A binder for this site must cover nonpolar side chains without stranding the charged groups and exposed backbone that lie among them. Burying a polar group costs it its water, so each one needs a well-placed partner. The target is a winged helix-turn-helix domain-containing protein from Streptomyces, and the binder is a nanobody. Every structure and binding effect described here is a computational prediction, not a measurement.

Target sequence: MAEDQEWRPDPASRIYVYVQIAEHISDQIRAGSLPVGARLASEPDLAAHYGVGINTLRRAIRELRERGIADTVPAKGTYVIAMPESSTGE

Starting nanobody: QVQLQESGGGLVQAGGSLRLSCAASGRTIDDDIVGWFRKAPGKEREFVAAIRLSDGRTYYADSVKGRFAFSRDNAKNTVYLQMNSLKPEDTAVYYCVAIDLNAPYGAPASSNAYWGQGTQVTVSS

Folding the sequences together gives this model.
């Protein structure tokens, strides 16, 4: 619980920060703390939570949409619609 | 709130077709996202497809693209999943889910999603 709330992306990693955030959110979906139907926190709140700029956070959300894991509904927010497909850690 | 009843499952030979139904009662679902998931023995439950009913935007898992397609009957408050070119690996219990996009903020996330009881699809080789 506290470790997940304190996690921050590593800008020195060879993995893009937005990919790290998308994977962190995906891990929460796999673990069940963000179940199907969950509405994600607002983009400004998520950006503040991860310590990133709004454009980086939006790129992470777009990554989730491109993977078919989330859907951004105009005026209503971003919702979890699927489980991440990988069960082997890919 | 909303109750979902799946139907249309059954036994079919490889290459065959089935149409699954997800009928809703208790409220209209025409603003919902409706999805299908499946659970096969020995596998984790996996996403199959979803439709945003307000504008018809669809999402399909790669394993079903081109073979599965949504349709709907608003008068019956029902969403259909047409499943063509079925393969033995499509064998599973199929569950529909309705995601309520109008739930109050602050409500538990589990109260946004309503699941059906499932319908068995068996594809023999």
């Amino acid at each position: 619980m506290a470790e997940d709330q304190e996690w921050r992306p590593d800008p020195a990693s060879r993995i893009y920060v937005y990919v790290q955030i998308a994977e962190h959110i995906s891990d929460q979906i796999r673990a069940g703390s963000l179940p199907v139907g969950a509405r994600l926190a607002s983009e400004p709140d998520l950006a503040a939570h991860y310590g990133v700029g709004i454009n980086t956070l939006r790129r992470a959300i777009r990554e989730l949409r491109e993977r078919g894991i989330a859907d951004t509904v105009p005026a209503k927010g971003t919702y979890v619609i699927a489980m991440p497909e990988s069960s082997t850690g890919e | 709130q909303v109750q979902l009843q799946e139907s249309g499952g059954g036994l079919v030979q490889a290459g065959g077709s089935l149409r699954l139904s997800c009928a809703a009662s208790g409220r209209t679902i025409d603003d919902d996202i409706v999805g299908w998931f499946r659970k096969a023995p020995g596998k984790e439950r996996e996403f199959v497809a979803a439709i945003r009913l307000s504008d018809g935007r669809t999402y399909y898992a790669d394993s079903v693209k081109g073979r599965f397609a949504f349709s709907r009957d608003n008068a019956k408050n029902t969403v259909y999943l047409q499943m063509n070119s079925l393969k033995p690996e499509d064998t599973a219990v199929y569950y529909c889910v309705a995601i309520d996009l109008n739930a109050p903020y602050g409500a538990p996330a589990s109260s946004n999603a309503y699941w059906g009881q499932g319908t068995q699809v068996t594809v023999s080789s």

Residues are numbered sequentially along each chain, not by an antibody scheme. The binder's Arg52 and Tyr59, in CDR2, converge on target Asp71. Its Ile33, Ile99 and Leu101 cover a patch that includes target Val73, Tyr79 and Ile81, while the later part of CDR3 follows the target loop around Gly37. Each candidate carries several replacements in the nanobody and is compared with the baseline, the best design so far.

The first candidate has phenylalanine in place of Tyr105, serine in place of Gly106 and threonine in place of Pro108. It comes out ahead in the prediction. The ring at 105 still lies against target Arg39, and the other two positions make no lasting contact. Farther along CDR3, Ser111 now meets target Pro35 and hydrogen-bonds to the backbone of Val36, and Asn112 trades packing on target Gly37 for a backbone-to-backbone hydrogen bond. Although the binder's Ala109 leaves target Ala38, the loop seems better seated. All three replacements enter the baseline.

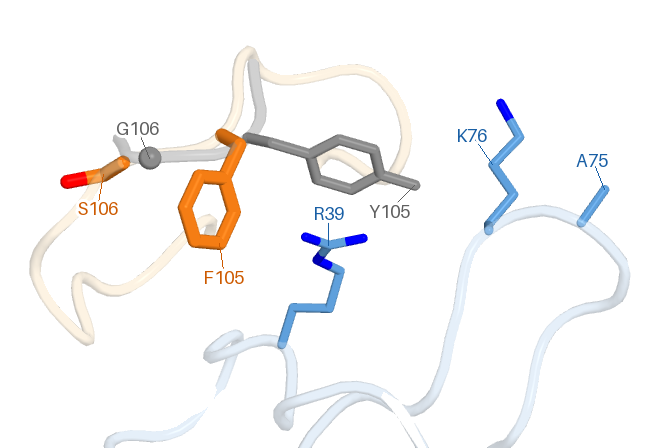
Phe105 and Ser106 near target Arg39, Ala75 and Lys76, with old side chains gray, new ones orange and target residues blue. Dashes in these pictures mark polar contacts in a single prediction; the text counts only contacts that most of the models share.

With phenylalanine in place of Tyr59 and leucine in place of Ile99, predicted affinity falls sharply, and no reliable binding arrangement emerges. Phenylalanine lacks the hydroxyl that bonds to target Asp71, and leucine branches differently from the isoleucine fitted against target Gly37 and Ile81. Either small change could be responsible.

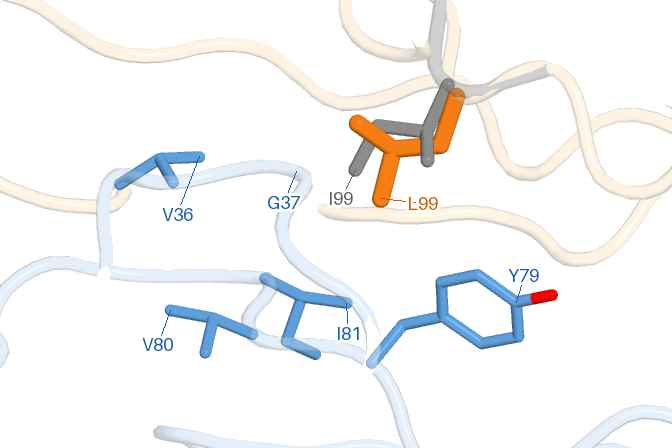
Leu99 near target Val36, Gly37 and Ile81.

Proline in place of Ala107, together with tyrosine in place of Ala109, is computed to be favorable. Alanine at 109 only grazes target Ser33, whereas tyrosine packs against target Met1, Leu34, Arg39 and Leu40 and hydrogen-bonds to the backbone of Ala41. The binder's Phe105 also gains target Leu40 and Ala41. Tyrosine appears to fill unused space, though Pro107, which has no steady contact, may help by stiffening the loop. Both are carried forward.

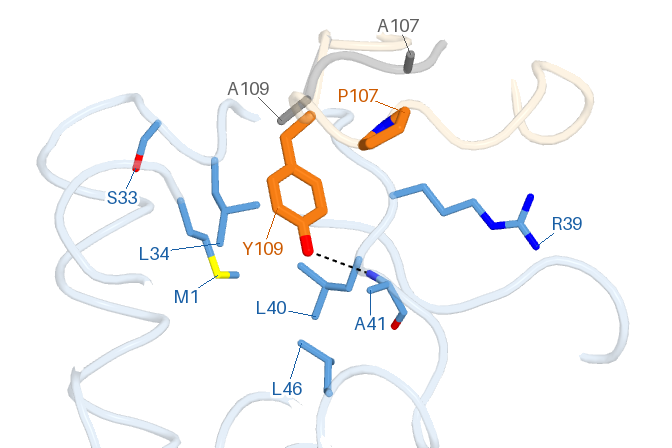
Tyr109 and Pro107, with target Met1, Leu34, Arg39, Leu40 and Ala41.

The next candidate puts leucine in place of Ile33, arginine in place of Ile99 and alanine in place of Leu101. It underperforms badly in silico and has no dependable pose. In the baseline, both isoleucines touch target Ile81, and Leu101 covers target Val73 and Tyr79. Adding a charge while removing nonpolar bulk plausibly spoils this patch.

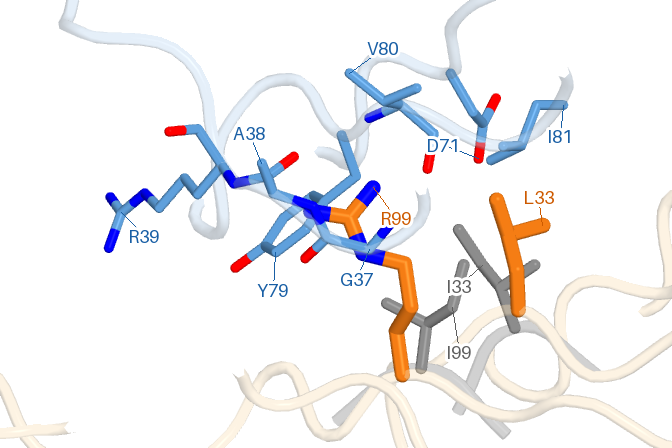
Arg99 and Leu33 overlaid on the baseline pose, near target Gly37, Asp71 and Ile81.

Phenylalanine in place of Arg52, leucine in place of Asn102 and glycine in place of Ser110 are predicted to be very harmful as a set. The model cannot place this binder with confidence. Arg52 normally forms a salt bridge with target Asp71 and a hydrogen bond to the backbone of Thr72, while Asn102 bonds to target Lys76. Nonpolar side chains can supply none of these.

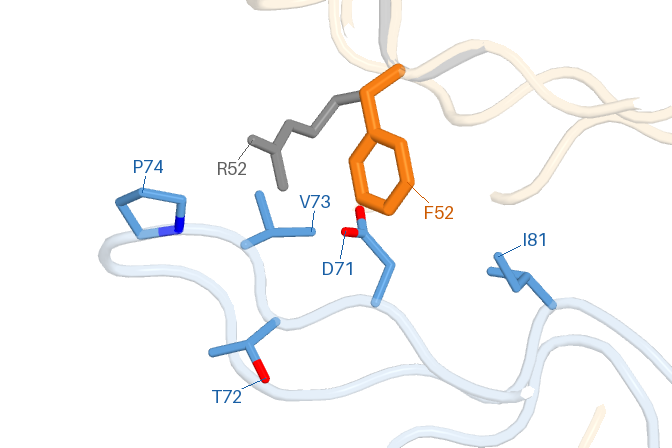
Phe52 overlaid on the baseline pose, near target Asp71, Thr72 and Val73.

When the binder takes tryptophan in place of Tyr109, leucine in place of Ser111 and glutamine in place of Asn112, it comes out far behind in the prediction, with no settled pose. The original residues all hydrogen-bond to target backbone, at Ala41, Val36 and Gly37 respectively. Such bonds demand close approach, which larger side chains may prevent.

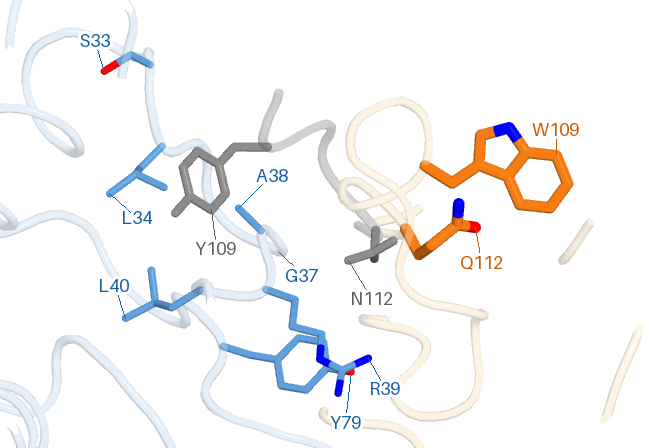
Trp109 and Gln112 overlaid on the baseline pose, near target Leu34, Gly37 and Leu40.

Phenylalanine in place of Arg52 returns, now with leucine in place of Asn112. The pair is computed to be strongly unfavorable, and the pose is again uncertain. Target Asp71 is denied its salt bridge, and leucine has no amide to offer the backbone of target Gly37.

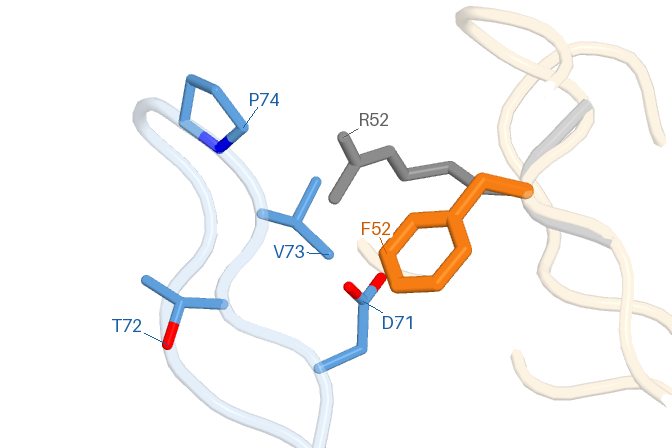
Phe52 overlaid on the baseline pose, beside target Asp71 through Pro74.

A candidate with lysine in place of Tyr59 and isoleucine in place of Leu101 underperforms in silico. Ile101 keeps the packing on target Val73 and Tyr79 and the backbone hydrogen bond to Tyr79, and the binder's Ile33 gains Val73. Lysine, despite its complementary charge, abandons target Asp71 and Ile81 for Gly68, making position 59 the likelier cause.

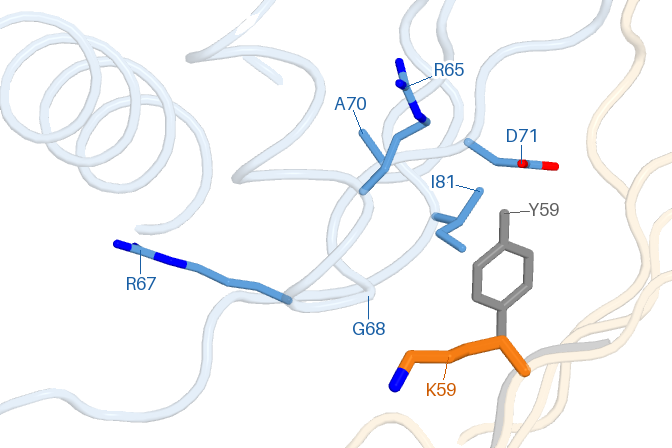
Lys59 near target Gly68, Asp71 and Ile81.

Predicted affinity falls steeply with asparagine in place of Arg52 and aspartate in place of Ser111. Asparagine still hydrogen-bonds to target Asp71 but misses Thr72 and Val73, and the binder's Arg57 takes over the salt bridge. Aspartate loses serine's hold on target Pro35 and Val36, while both CDR3 aromatic rings slip off target Leu40. A substitute charge pair apparently cannot repay these losses.

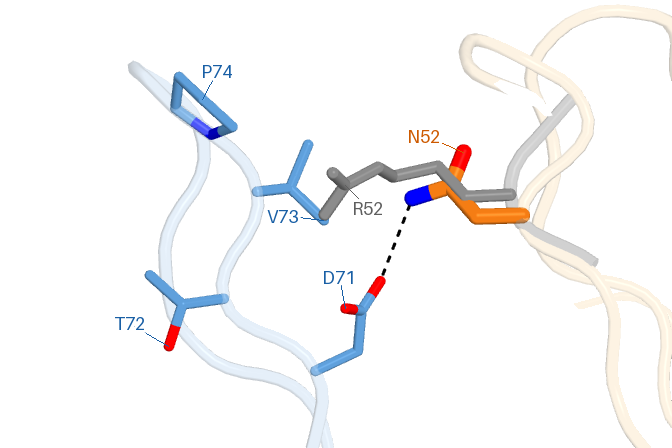
Asn52 beside target Asp71, Thr72 and Val73.

Serine in place of Arg57, methionine in place of Phe105 and proline in place of Ala113 together come out well behind in the prediction, without a credible pose. Arg57 and Ala113 only brush the target, so the old contacts point to the ring lost from target Arg39, Leu40 and Ala41. Proline could also distort the base of CDR3.

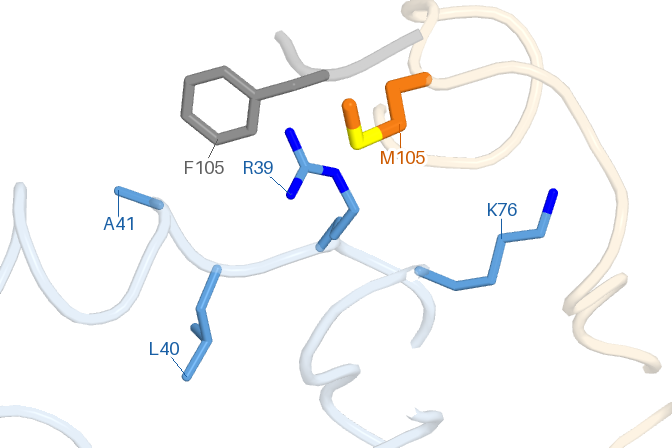
Met105 near target Arg39, Leu40 and Ala41.

Combining isoleucine in place of Tyr59 with lysine in place of Leu101 is predicted to be severely harmful, and the binder finds no consistent position. Isoleucine cannot hydrogen-bond to target Asp71, and lysine brings a charge to the surface of target Val73 and Tyr79.

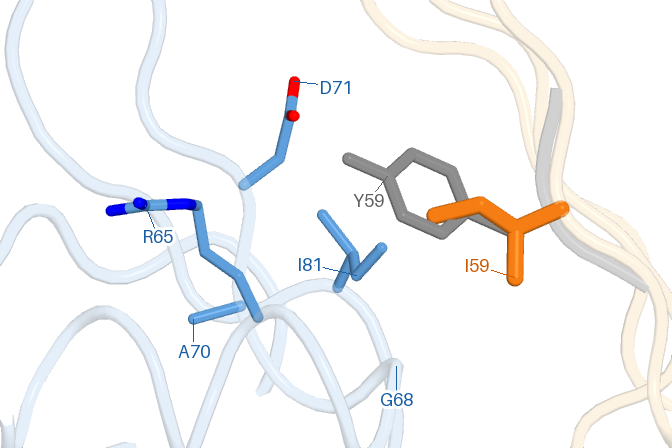
Ile59 overlaid on the baseline pose, near target Gly68, Asp71 and Ile81.

Tyrosine in place of Phe105 and glycine in place of Ser106 restore two starting residues, and predicted affinity falls. The ring keeps target Arg39 but loses Leu40 and Ala41, and the binder's Tyr109 loses target Arg39 and Leu40. A new salt bridge from binder Asp31 to target Lys76 does not make up the difference. The added hydroxyl or the more flexible glycine may unsettle the two rings.

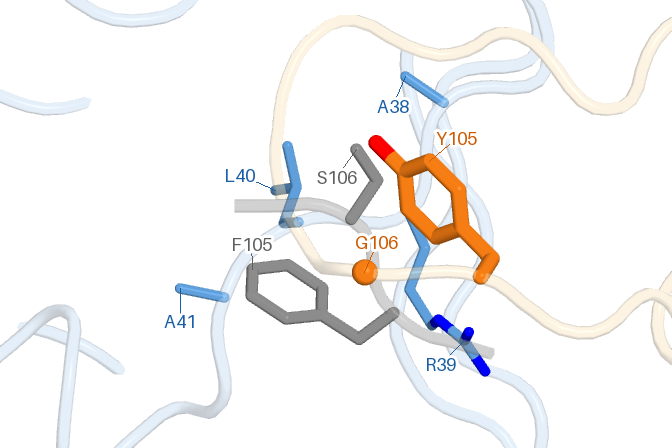
Tyr105 and Gly106 near target Ala38 through Ala41.

With tryptophan in place of Tyr59 and asparagine in place of Ile99, the design underperforms heavily in silico. No trustworthy complex forms. Tryptophan may be unable to reproduce tyrosine's bond to target Asp71, and asparagine is a polar substitute for a side chain resting on target Ile81.

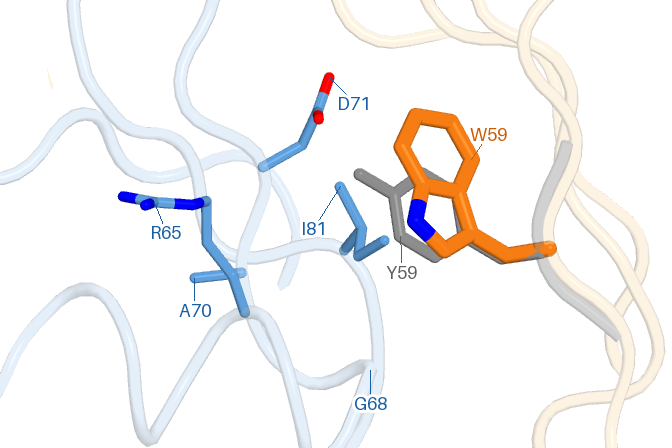
Trp59 overlaid on the baseline pose, near target Arg65, Asp71 and Ile81.

Another candidate carries tyrosine in place of Leu101, lysine in place of Asn102 and phenylalanine in place of Tyr109. It is computed to be highly unfavorable, and its pose is unresolved. The ring at 101 may crowd target Val73 and Tyr79, lysine may repel target Lys76, and phenylalanine has no hydroxyl for the backbone of target Ala41.

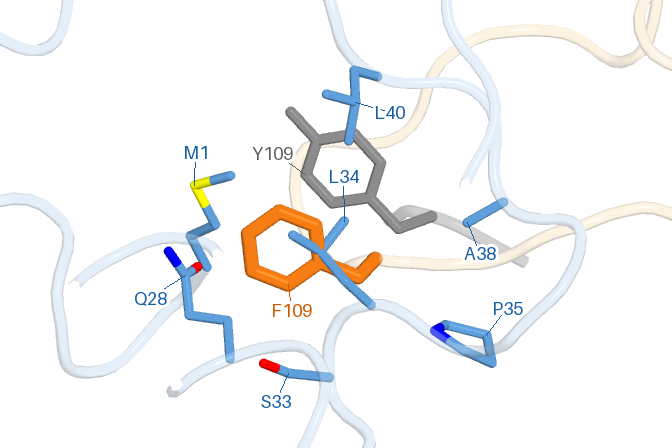
Phe109 overlaid on the baseline pose, near target Met1, Leu34 and Leu40.

Predicted affinity drops greatly with phenylalanine in place of Leu101, arginine in place of Tyr109 and glycine in place of Ser110. Without a firm pose, the cause is conjectural. Position 101 again receives a bulky ring, and position 109 exchanges its broad packing for a positive charge near target Arg39.

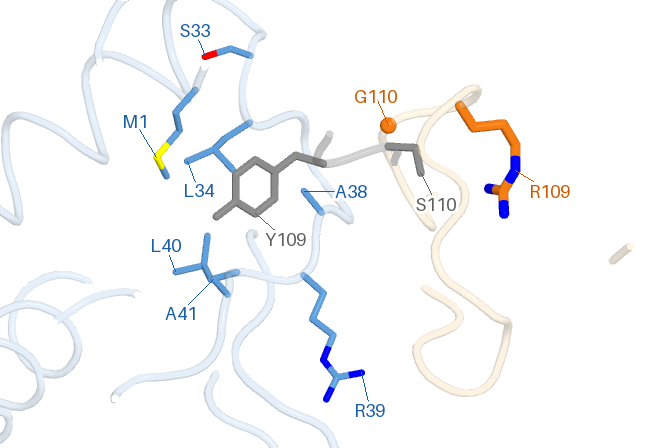
Arg109 and Gly110 overlaid on the baseline pose, near target Leu34, Arg39 and Leu40.

Arginine in place of Tyr59, isoleucine in place of Leu101 and arginine in place of Tyr109 leave the binder far behind in the prediction. Ile101 again preserves its contacts, and Arg59, like lysine, settles on target Gly68 instead of Asp71. Arg109 makes no lasting contact, and the binder's Phe105 loses target Arg39, Leu40 and Ala41, suggesting that the two rings support each other.

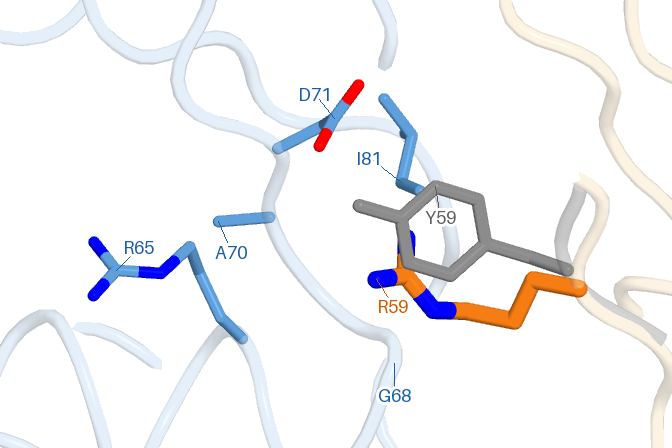
Arg59 near target Arg65, Gly68 and Asp71.

Glutamate in place of Tyr59, threonine in place of Ile99 and threonine in place of Asn112 are predicted to be very harmful together, yielding no convincing pose. Glutamate would face the like charge of target Asp71, while the threonines offer less nonpolar surface to target Ile81 and a shorter reach toward Gly37.

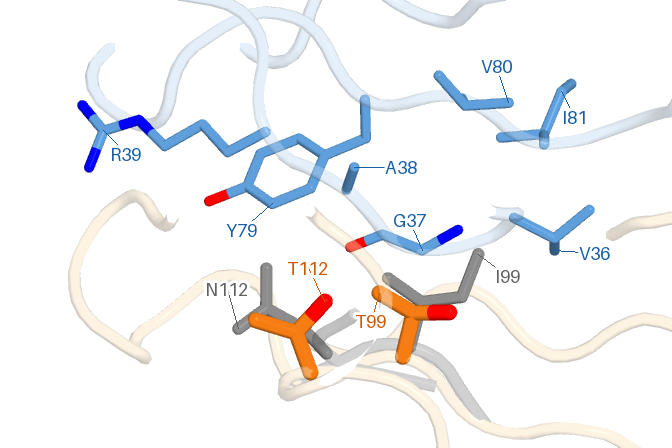
Thr99 and Thr112 overlaid on the baseline pose, near target Val36, Gly37 and Ile81.

The best design overall is the third candidate, with Phe105, Ser106, Pro107, Thr108 and Tyr109. It outperforms the starting nanobody in silico, and its interface is predicted with moderate confidence.

Final sequence: QVQLQESGGGLVQAGGSLRLSCAASGRTIDDDIVGWFRKAPGKEREFVAAIRLSDGRTYYADSVKGRFAFSRDNAKNTVYLQMNSLKPEDTAVYYCVAIDLNAPFSPTYSSNAYWGQGTQVTVSS

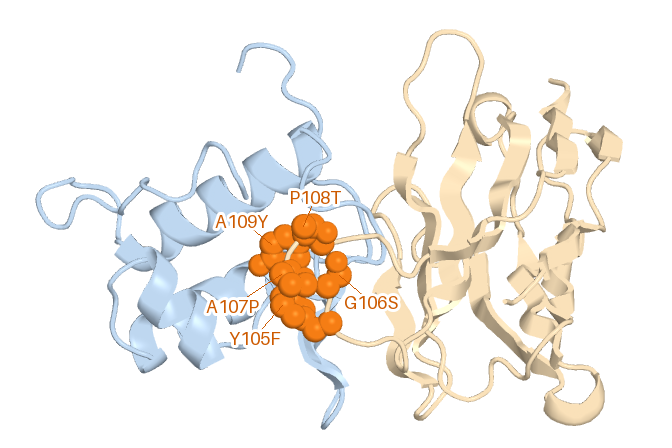
The final complex, with the target pale blue, the binder pale orange and side chains that differ from the start as orange spheres.

Because no replacement is tested alone, the preferences of individual positions remain inferences. At target Asp71, the predictions favor arginine at binder position 52 and tyrosine at 59, each combining polar bonding with packing. Over target Val73, Tyr79 and Ile81 they favor branched aliphatic side chains at 33, 99 and 101, with Asn102 bonding to target Lys76. Binder Phe37, Phe47 and Trp115 supply framework packing on target Val36 and Ala82.

Along the target loop from Leu34 to Ala41, the predictions favor phenylalanine at 105, tyrosine at 109 and the small polar Ser111 and Asn112 against exposed backbone. They disfavor designs that remove hydrogen-bonding groups at 52, 59 or 109, put charges at 59, 99, 101 or 109, or add bulk at 101, 111 or 112.